Target, a DNA-deoxyinosine glycosylase from Helicobacter: MLKRGFEPIFNNESEVLILGSFPSKMSFEIGFYYGNPRNRFWKMLQDFFKVELVSVEAKKDFLLHYRIALWDIVCLGSNMQGDKESSMDKTLLATEISDLEALLAKTQIKTILCNGKKAYFLLNKYYPHLKDMAKSLPSTSPANVRFDSKQWEVELVSKSNF

Starting design, a 93-residue minibinder: MSVDLSDFSLEELMEALEDVLEWIQLKEERERLEAEGSPESEEERAEVEARMREVEERRNPATEAAGDALADSLSDEDFDRLAERVERRIARR

The two are predicted to dock like this:
């Protein structure tokens, strides 16, 4: 079943784009980016910036205050649900790719932080001219059992003094 | 436009990721050398930049198709696992 991903969160002052591949099933059910309570994205930002990020409104206000934009590289696609006896080889079928050029034209983004290697790979495939301004960071997904927030913190430290 | 993973050997699939992952590793190396700022690191940086251009200019339709198949067929988790395996292979060269 095809689903449309979330609208980008940004304003004309946004300086950094955090880019995922496509929302998880749990994020769609909850209705917001990285909505799975076990996803480390919001907890990492909450701990690093020393703020509370409970409501969607608080999360949006936080992102805009720190000039952080949020989007996914796939804007129309599907996460095919596999048979329980099948391997974990279910696919992200990307039908439409997010218009990152339009986003960049409306913002001050100079850095793209890809949440996971697949997001970076897709960026390199569809926007190869942007790959030098992008960095691949460890996925915040609960499936990444070895997650360490240090690499994210290095890239966000200038924002924490804002 | 989807491509079946069974059309490719494991080696072809791993090679499809090598160019992107090698480029990322070279970019990280360039950034580290820029931070050091010594005359020796300037020469190393020039070599790294030349390697980055070589990797970028390589083109192989078969590996591009294999990369598309990986992106279409693997979950983010399985994609990242394969990428980590390829990163270790690059590091041994």
């Amino acid at each position: 079943m095809l689903k449309r991903g979330f609208e980008p969160i940004f304003n004309n002052e946004s300086e950094v784009l955090i880019l995922g591949s496509f929302p998880s099933k749990m994020s769609f059910e909850i209705g917001f980016y990285y909505g799975n309570p076990r996803n480390r994205f919001w907890k990492m930002l909450q701990d690093f910036f020393k703020v509370e990020l409970v409501s969607v409104e608080a999360k949006k206000d936080f992102l805009l205050h720190y000039r952080i934009a949020l989007w996914d590289i796939v804007c129309l696609g599907s996460n095919m649900q596999g048979d329980k006896e099948s391997s974990m080889d279910k696919t992200l079928l990307a039908t439409e790719i997010s218009d990152l050029e339009a986003l960049l034209a409306k913002t001050q983004i100079k850095t793209i932080l890809c949440n996971g290697k697949k997001a970076y790979f897709l960026l390199n495939k569809y926007y190869p001219h942007l790959k030098d301004m992008a960095k691949s960071l460890p996925s915040t997904s609960p499936a990444n059992v070895r997650f360490d927030s240090k690499q994210w913190e290095v890239e966000l430290v200038s924002k924490s003094n804002f | 436009m989807s491509v079946d993973l069974s059309d490719f050997s494991l080696e072809e699939l791993m090679e499809a990721l090598e160019d992107v992952l090698e480029w990322i590793q070279l970019k990280e190396e360039r950034e580290r050398l820029e931070a050091e700022g010594s005359p020796e690191s300037e020469e190393e940086r020039a070599e790294v930049e030349a390697r980055m251009r070589e990797v970028e200019e390589r083109r192989n339709p078969a590996t591009e198709a294999a990369g598309d198949a990986l992106a279409d067929s693997l979950s983010d988790e399985d994609f990242d696992r394969l990428a980590e395996r390829v990163e270790r292979r690059i590091a041994r060269r």

The site centers on the target's helical residues Lys117, Lys118, Tyr120, Phe121 and Lys125, flanked by Lys90 to Leu93 and Lys131 to Ser136. The four-helix binder meets it mainly through helices 1, 3 and 4. All structures and outcomes here are predictions, untested by experiment.

What happens when the binder takes aspartate in place of Glu31, glutamate in place of Asp68, valine in place of Leu74 and methionine in place of Glu84?

This mutant ranks far worse than the start, with no reliably modelled complex. Glu31 and Asp68 normally form salt bridges with the target's Lys135 and Lys125, Leu74's backbone hydrogen-bonds to its Lys118, and Glu84 grazes its Lys117. Altered reach may strain the bridges, but no single edit can be blamed.

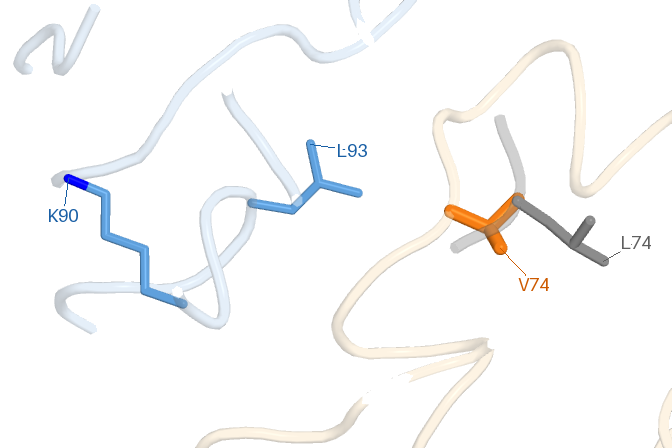
Valine in place of Leu74 near the target's Lys90 and Leu93, with the old side chain gray, the new one orange and target residues blue. In every panel, a dashed line is a polar contact in that particular model; the discussion ignores those that don't recur across predictions.

How does glutamate in place of Asp72, in helix 3, fare?

It scores below the start. A backbone hydrogen bond with the target's Thr91 gives way to glancing contact with Thr91, Leu92 and Leu93, and the binder's Asp68 stops packing against target Lys125. The longer side chain may nudge the helix.

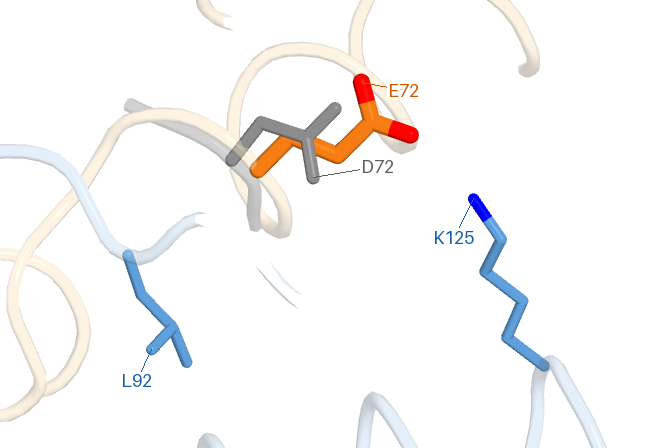
Glutamate in place of Asp72, with the target's Leu92 and Lys125.

What about alanine in place of Ser75, in the loop before helix 4?

It comes out far behind in the prediction, without a dependable placement. Ser75 bonds backbone to backbone with the target's Lys90, which alanine could also do. Perhaps the serine hydroxyl caps helix 4 and steadies the loop.

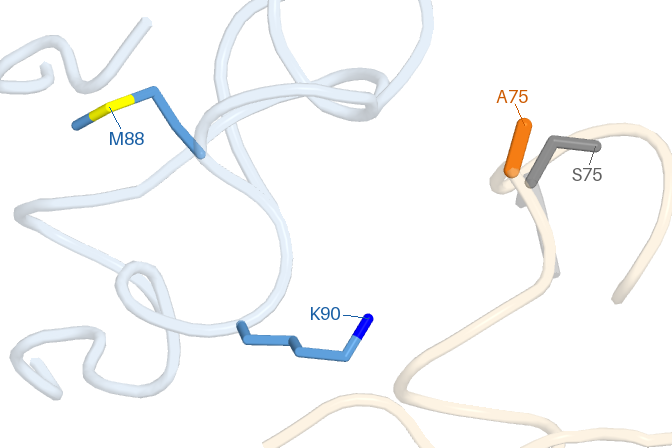
Alanine in place of Ser75, with the target's Met88 and Lys90.

What comes of glutamate in place of both Asp68 and Asp72, aspartate in place of Leu74 and leucine in place of Glu87?

The set is expected to hurt badly, and the docking becomes uncertain. The original residues engage the target's Lys125, Thr91, Lys118 and Lys117, respectively. Leucine cannot keep Glu87's salt bridge, though that is only one possible cause.

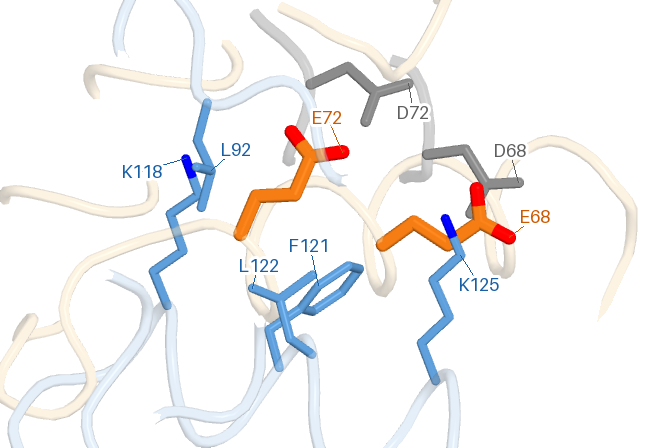
Glutamate in place of Asp72 and Asp68, overlaid on the earlier pose with the target's Leu92, Lys118, Phe121, Leu122 and Lys125.

And leucine in place of Ile24, in helix 1?

It ranks better and becomes the current lead. Both side chains pack against the target's Tyr120, so the contacts alone do not explain the gain. Leucine may fit the ring more comfortably, and it generally suits helices better.

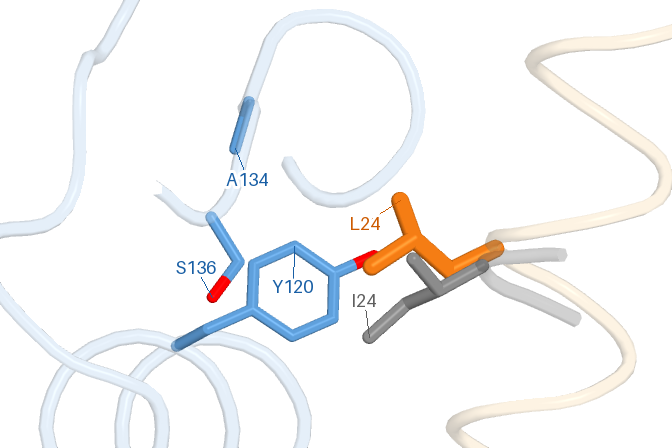
Leucine in place of Ile24, with the target's Tyr120, Ala134 and Ser136.

What follows from glutamine in place of Met14, lysine in place of both Arg59 and Thr63, and glutamate in place of Asp72?

The mutant comes out ahead in the prediction, and all four edits join Leu24 in the current lead. Positions 14, 59 and 63 make no lasting target contact before or after. Position 72 goes from brushing the target's Leu92 to a hydrogen bond between their backbones, while the binder's Glu87 loses its packing on target Lys117 but keeps the salt bridge. Glu72 alone ranked worse in the starting design, so it cannot simply take the credit.

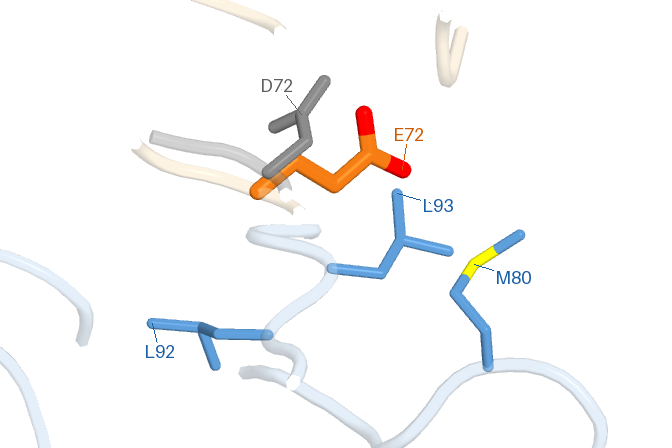
Glutamate in place of Asp72, with the target's Met80, Leu92 and Leu93.

How does leucine in place of Phe79, in helix 4, compare?

It scores far below the current lead, and no trustworthy complex emerges. Phe79 rests against the target's Lys117, Lys118 and Phe121. A broad ring can cover both the lysines' hydrocarbon stems and the opposing ring, which leucine probably cannot.

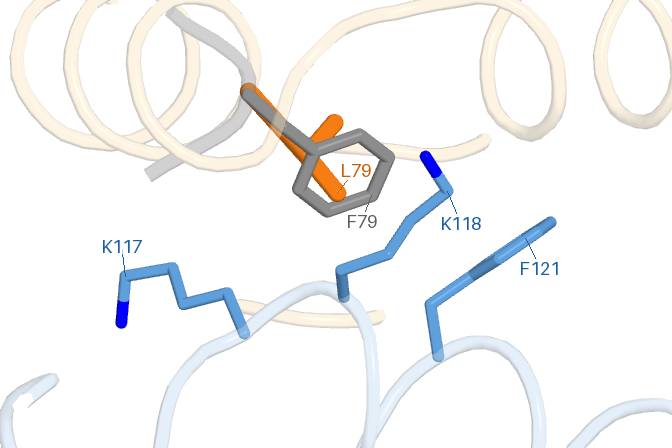
Leucine in place of Phe79, with the target's Lys117, Lys118 and Phe121.

What if the binder has histidine in place of Leu24, methionine in place of both Glu56 and Phe79, and valine in place of Glu72?

This is computed to be highly unfavorable, with the placement in doubt. The edits put a polar ring where leucine meets target Tyr120, remove the acid paired with target Lys131, take away Phe79's ring and add a branched residue where the backbone meets target Leu92. Their effects cannot be separated.

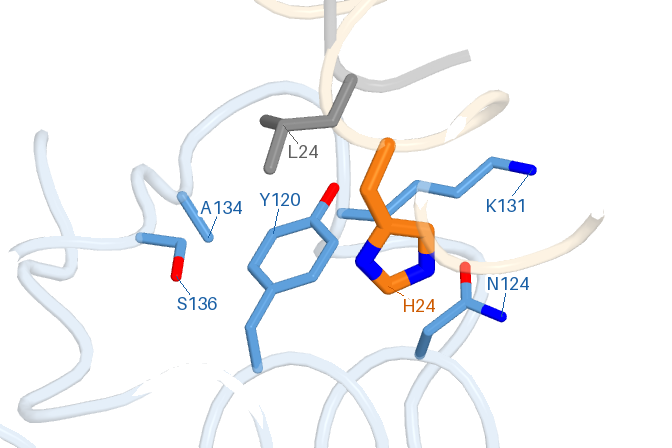
Histidine in place of Leu24, overlaid on the earlier pose with the target's Tyr120, Asn124, Lys131, Ala134 and Ser136.

Where do isoleucine in place of Leu17, histidine in place of Arg30, tyrosine in place of Ser73 and alanine in place of Glu77 leave the design?

They leave it far behind in the prediction. Ile17 still packs on the target's Phe121, and Tyr73 leans on its Lys90, which serine only skimmed. However, His30 loses arginine's salt bridge to target Asp132, and Ala77 scarcely reaches target Ala143, where glutamate packed. These losses plausibly outweigh the new packing and the removal of a close like-charge approach between binder Glu31 and Asp132.

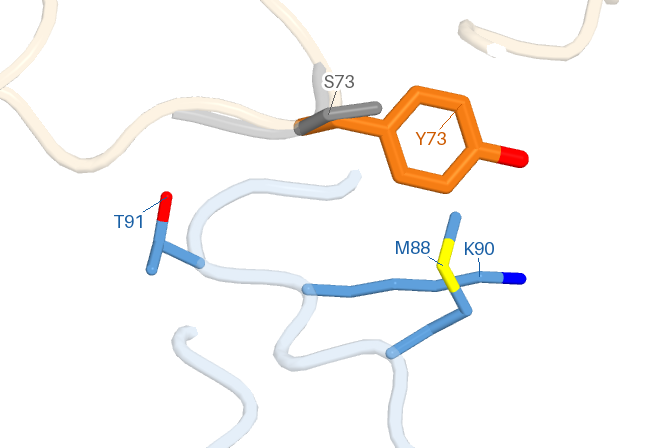
Tyrosine in place of Ser73, with the target's Met88, Lys90 and Thr91.

What does arginine in place of Glu87, in helix 4, do?

It ranks far worse, leaving no convincing pose. Glu87 forms a salt bridge with the target's Lys117, and reversing the charge likely turns attraction into repulsion.

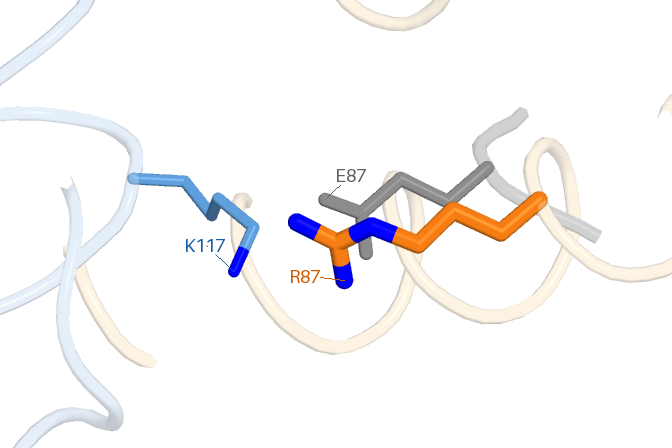
Arginine in place of Glu87, overlaid on the earlier pose with the target's Lys117.

What of serine in place of Arg30, glutamate in place of Asp68, glutamine in place of Asp76 and tyrosine in place of Asp78?

Together they are expected to hurt greatly, and the model cannot settle on a complex. Arg30, Asp68 and Asp76 pair with the target's Asp132, Lys125 and Lys118, and Asp76 also hydrogen-bonds to its Ser21. Asp78 has no stable contact. Losing the charges at 30 and 76 is a plausible cause, though neither is tested alone.

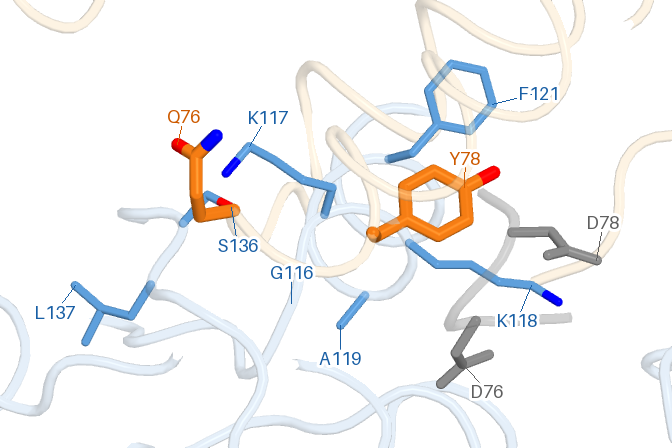
Glutamine in place of Asp76 and tyrosine in place of Asp78, overlaid on the earlier pose with target residues including Lys117, Lys118 and Phe121.

How about leucine in place of Gly67, glutamate in place of Asp68, aspartate in place of Glu72 and alanine in place of Glu87?

The mutant scores far below the current lead, and its docking is unreliable. Gly67 just reaches the target's Phe121, so leucine may crowd it, while alanine forfeits the bridge to target Lys117. The swapped acids alter the positions facing target Lys125 and Leu92. Any of these could contribute.

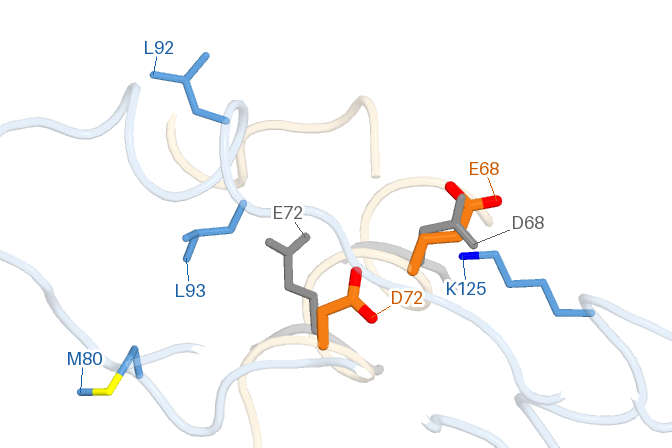
Aspartate in place of Glu72 and glutamate in place of Asp68, with the target's Met80, Leu92, Leu93 and Lys125.

What is the effect of alanine in place of Glu72?

It ranks about level, and the current lead keeps glutamate. The backbone hydrogen bond with the target's Leu92 fades to light contact with its Met80 and Leu92, suggesting that neither the bond nor the charge is essential here.

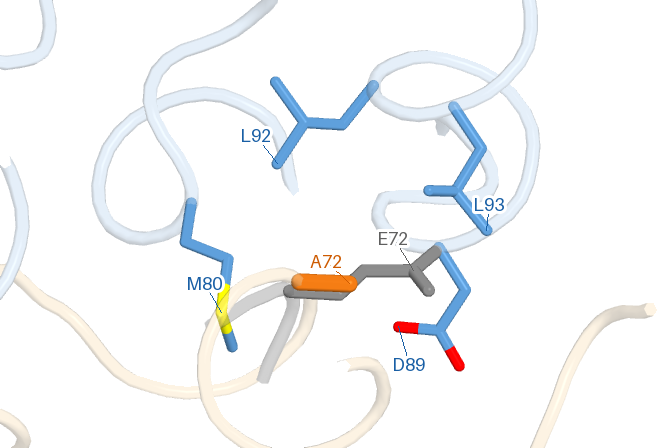
Alanine in place of Glu72, with the target's Met80, Asp89, Leu92 and Leu93.

What happens with proline in place of both Ser2 and Glu87, phenylalanine in place of Leu24 and leucine in place of Phe79?

The combination is computed to be very unfavorable, with no credible placement. Ser2 only grazes the target's Met80, phenylalanine adds bulk against its Tyr120, and Pro87 removes the bridge to its Lys117 and may disrupt helix 4. Leu79 ranked far worse alone and could suffice to explain this.

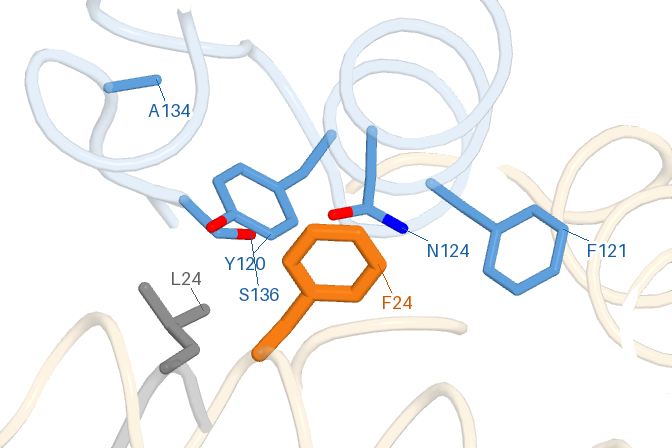
Phenylalanine in place of Leu24, overlaid on the earlier pose with the target's Tyr120, Phe121, Asn124, Ala134 and Ser136.

And alanine in place of Phe79?

It ranks far worse, and the complex is not confidently modelled. A methyl group presumably leaves a gap against the target's Lys117, Lys118 and Phe121, consistent with the leucine result.

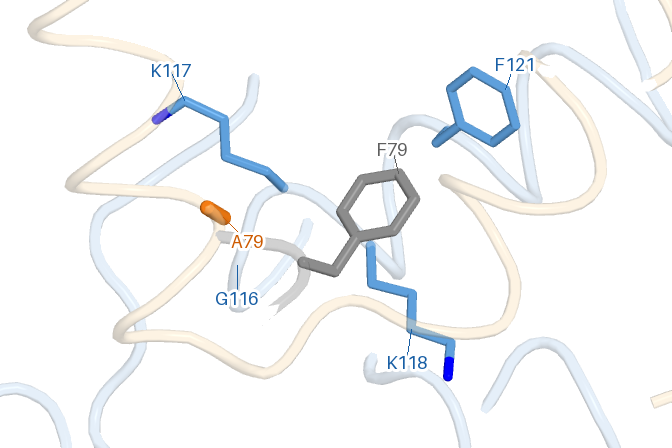
Alanine in place of Phe79, overlaid on the earlier pose with the target's Gly116, Lys117, Lys118 and Phe121.

The best design overall carries Gln14, Leu24, Lys59, Lys63 and Glu72, and ranks far better than the start, with a confidently predicted interface.

Its sequence: MSVDLSDFSLEELQEALEDVLEWLQLKEERERLEAEGSPESEEERAEVEARMREVEERKNPAKEAAGDALAESLSDEDFDRLAERVERRIARR

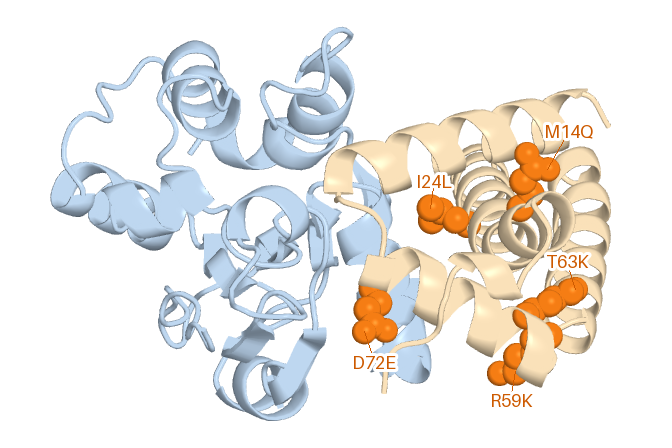
The final complex, with the target pale blue, the binder pale orange and side chains that differ from the start as orange spheres.

What does this target want from a binder?

The predictions favor a hydrophobic center bordered by matched charges. The binder's Phe79 covers the target's Lys117, Lys118 and Phe121, and leucine is preferred to isoleucine at position 24, against target Tyr120. Binder Leu17, Val20 and Ala71 add nonpolar packing on Phe121.

Around them, the binder's acids Glu87, Asp76, Asp68, Glu56 and Glu31 pair with the target's Lys117, Lys118, Lys125, Lys131 and Lys135, respectively, while binder Arg30 meets target Asp132. Of these, only Glu87 is tested alone. Serine is favored over alanine at binder position 75, whereas position 72 accepts glutamate or alanine in the best design.

The predictions argue against shrinking Phe79, removing Ser75's hydroxyl or placing a positive charge at position 87. Stripping other salt bridges also looks risky, though that evidence comes only from combined edits.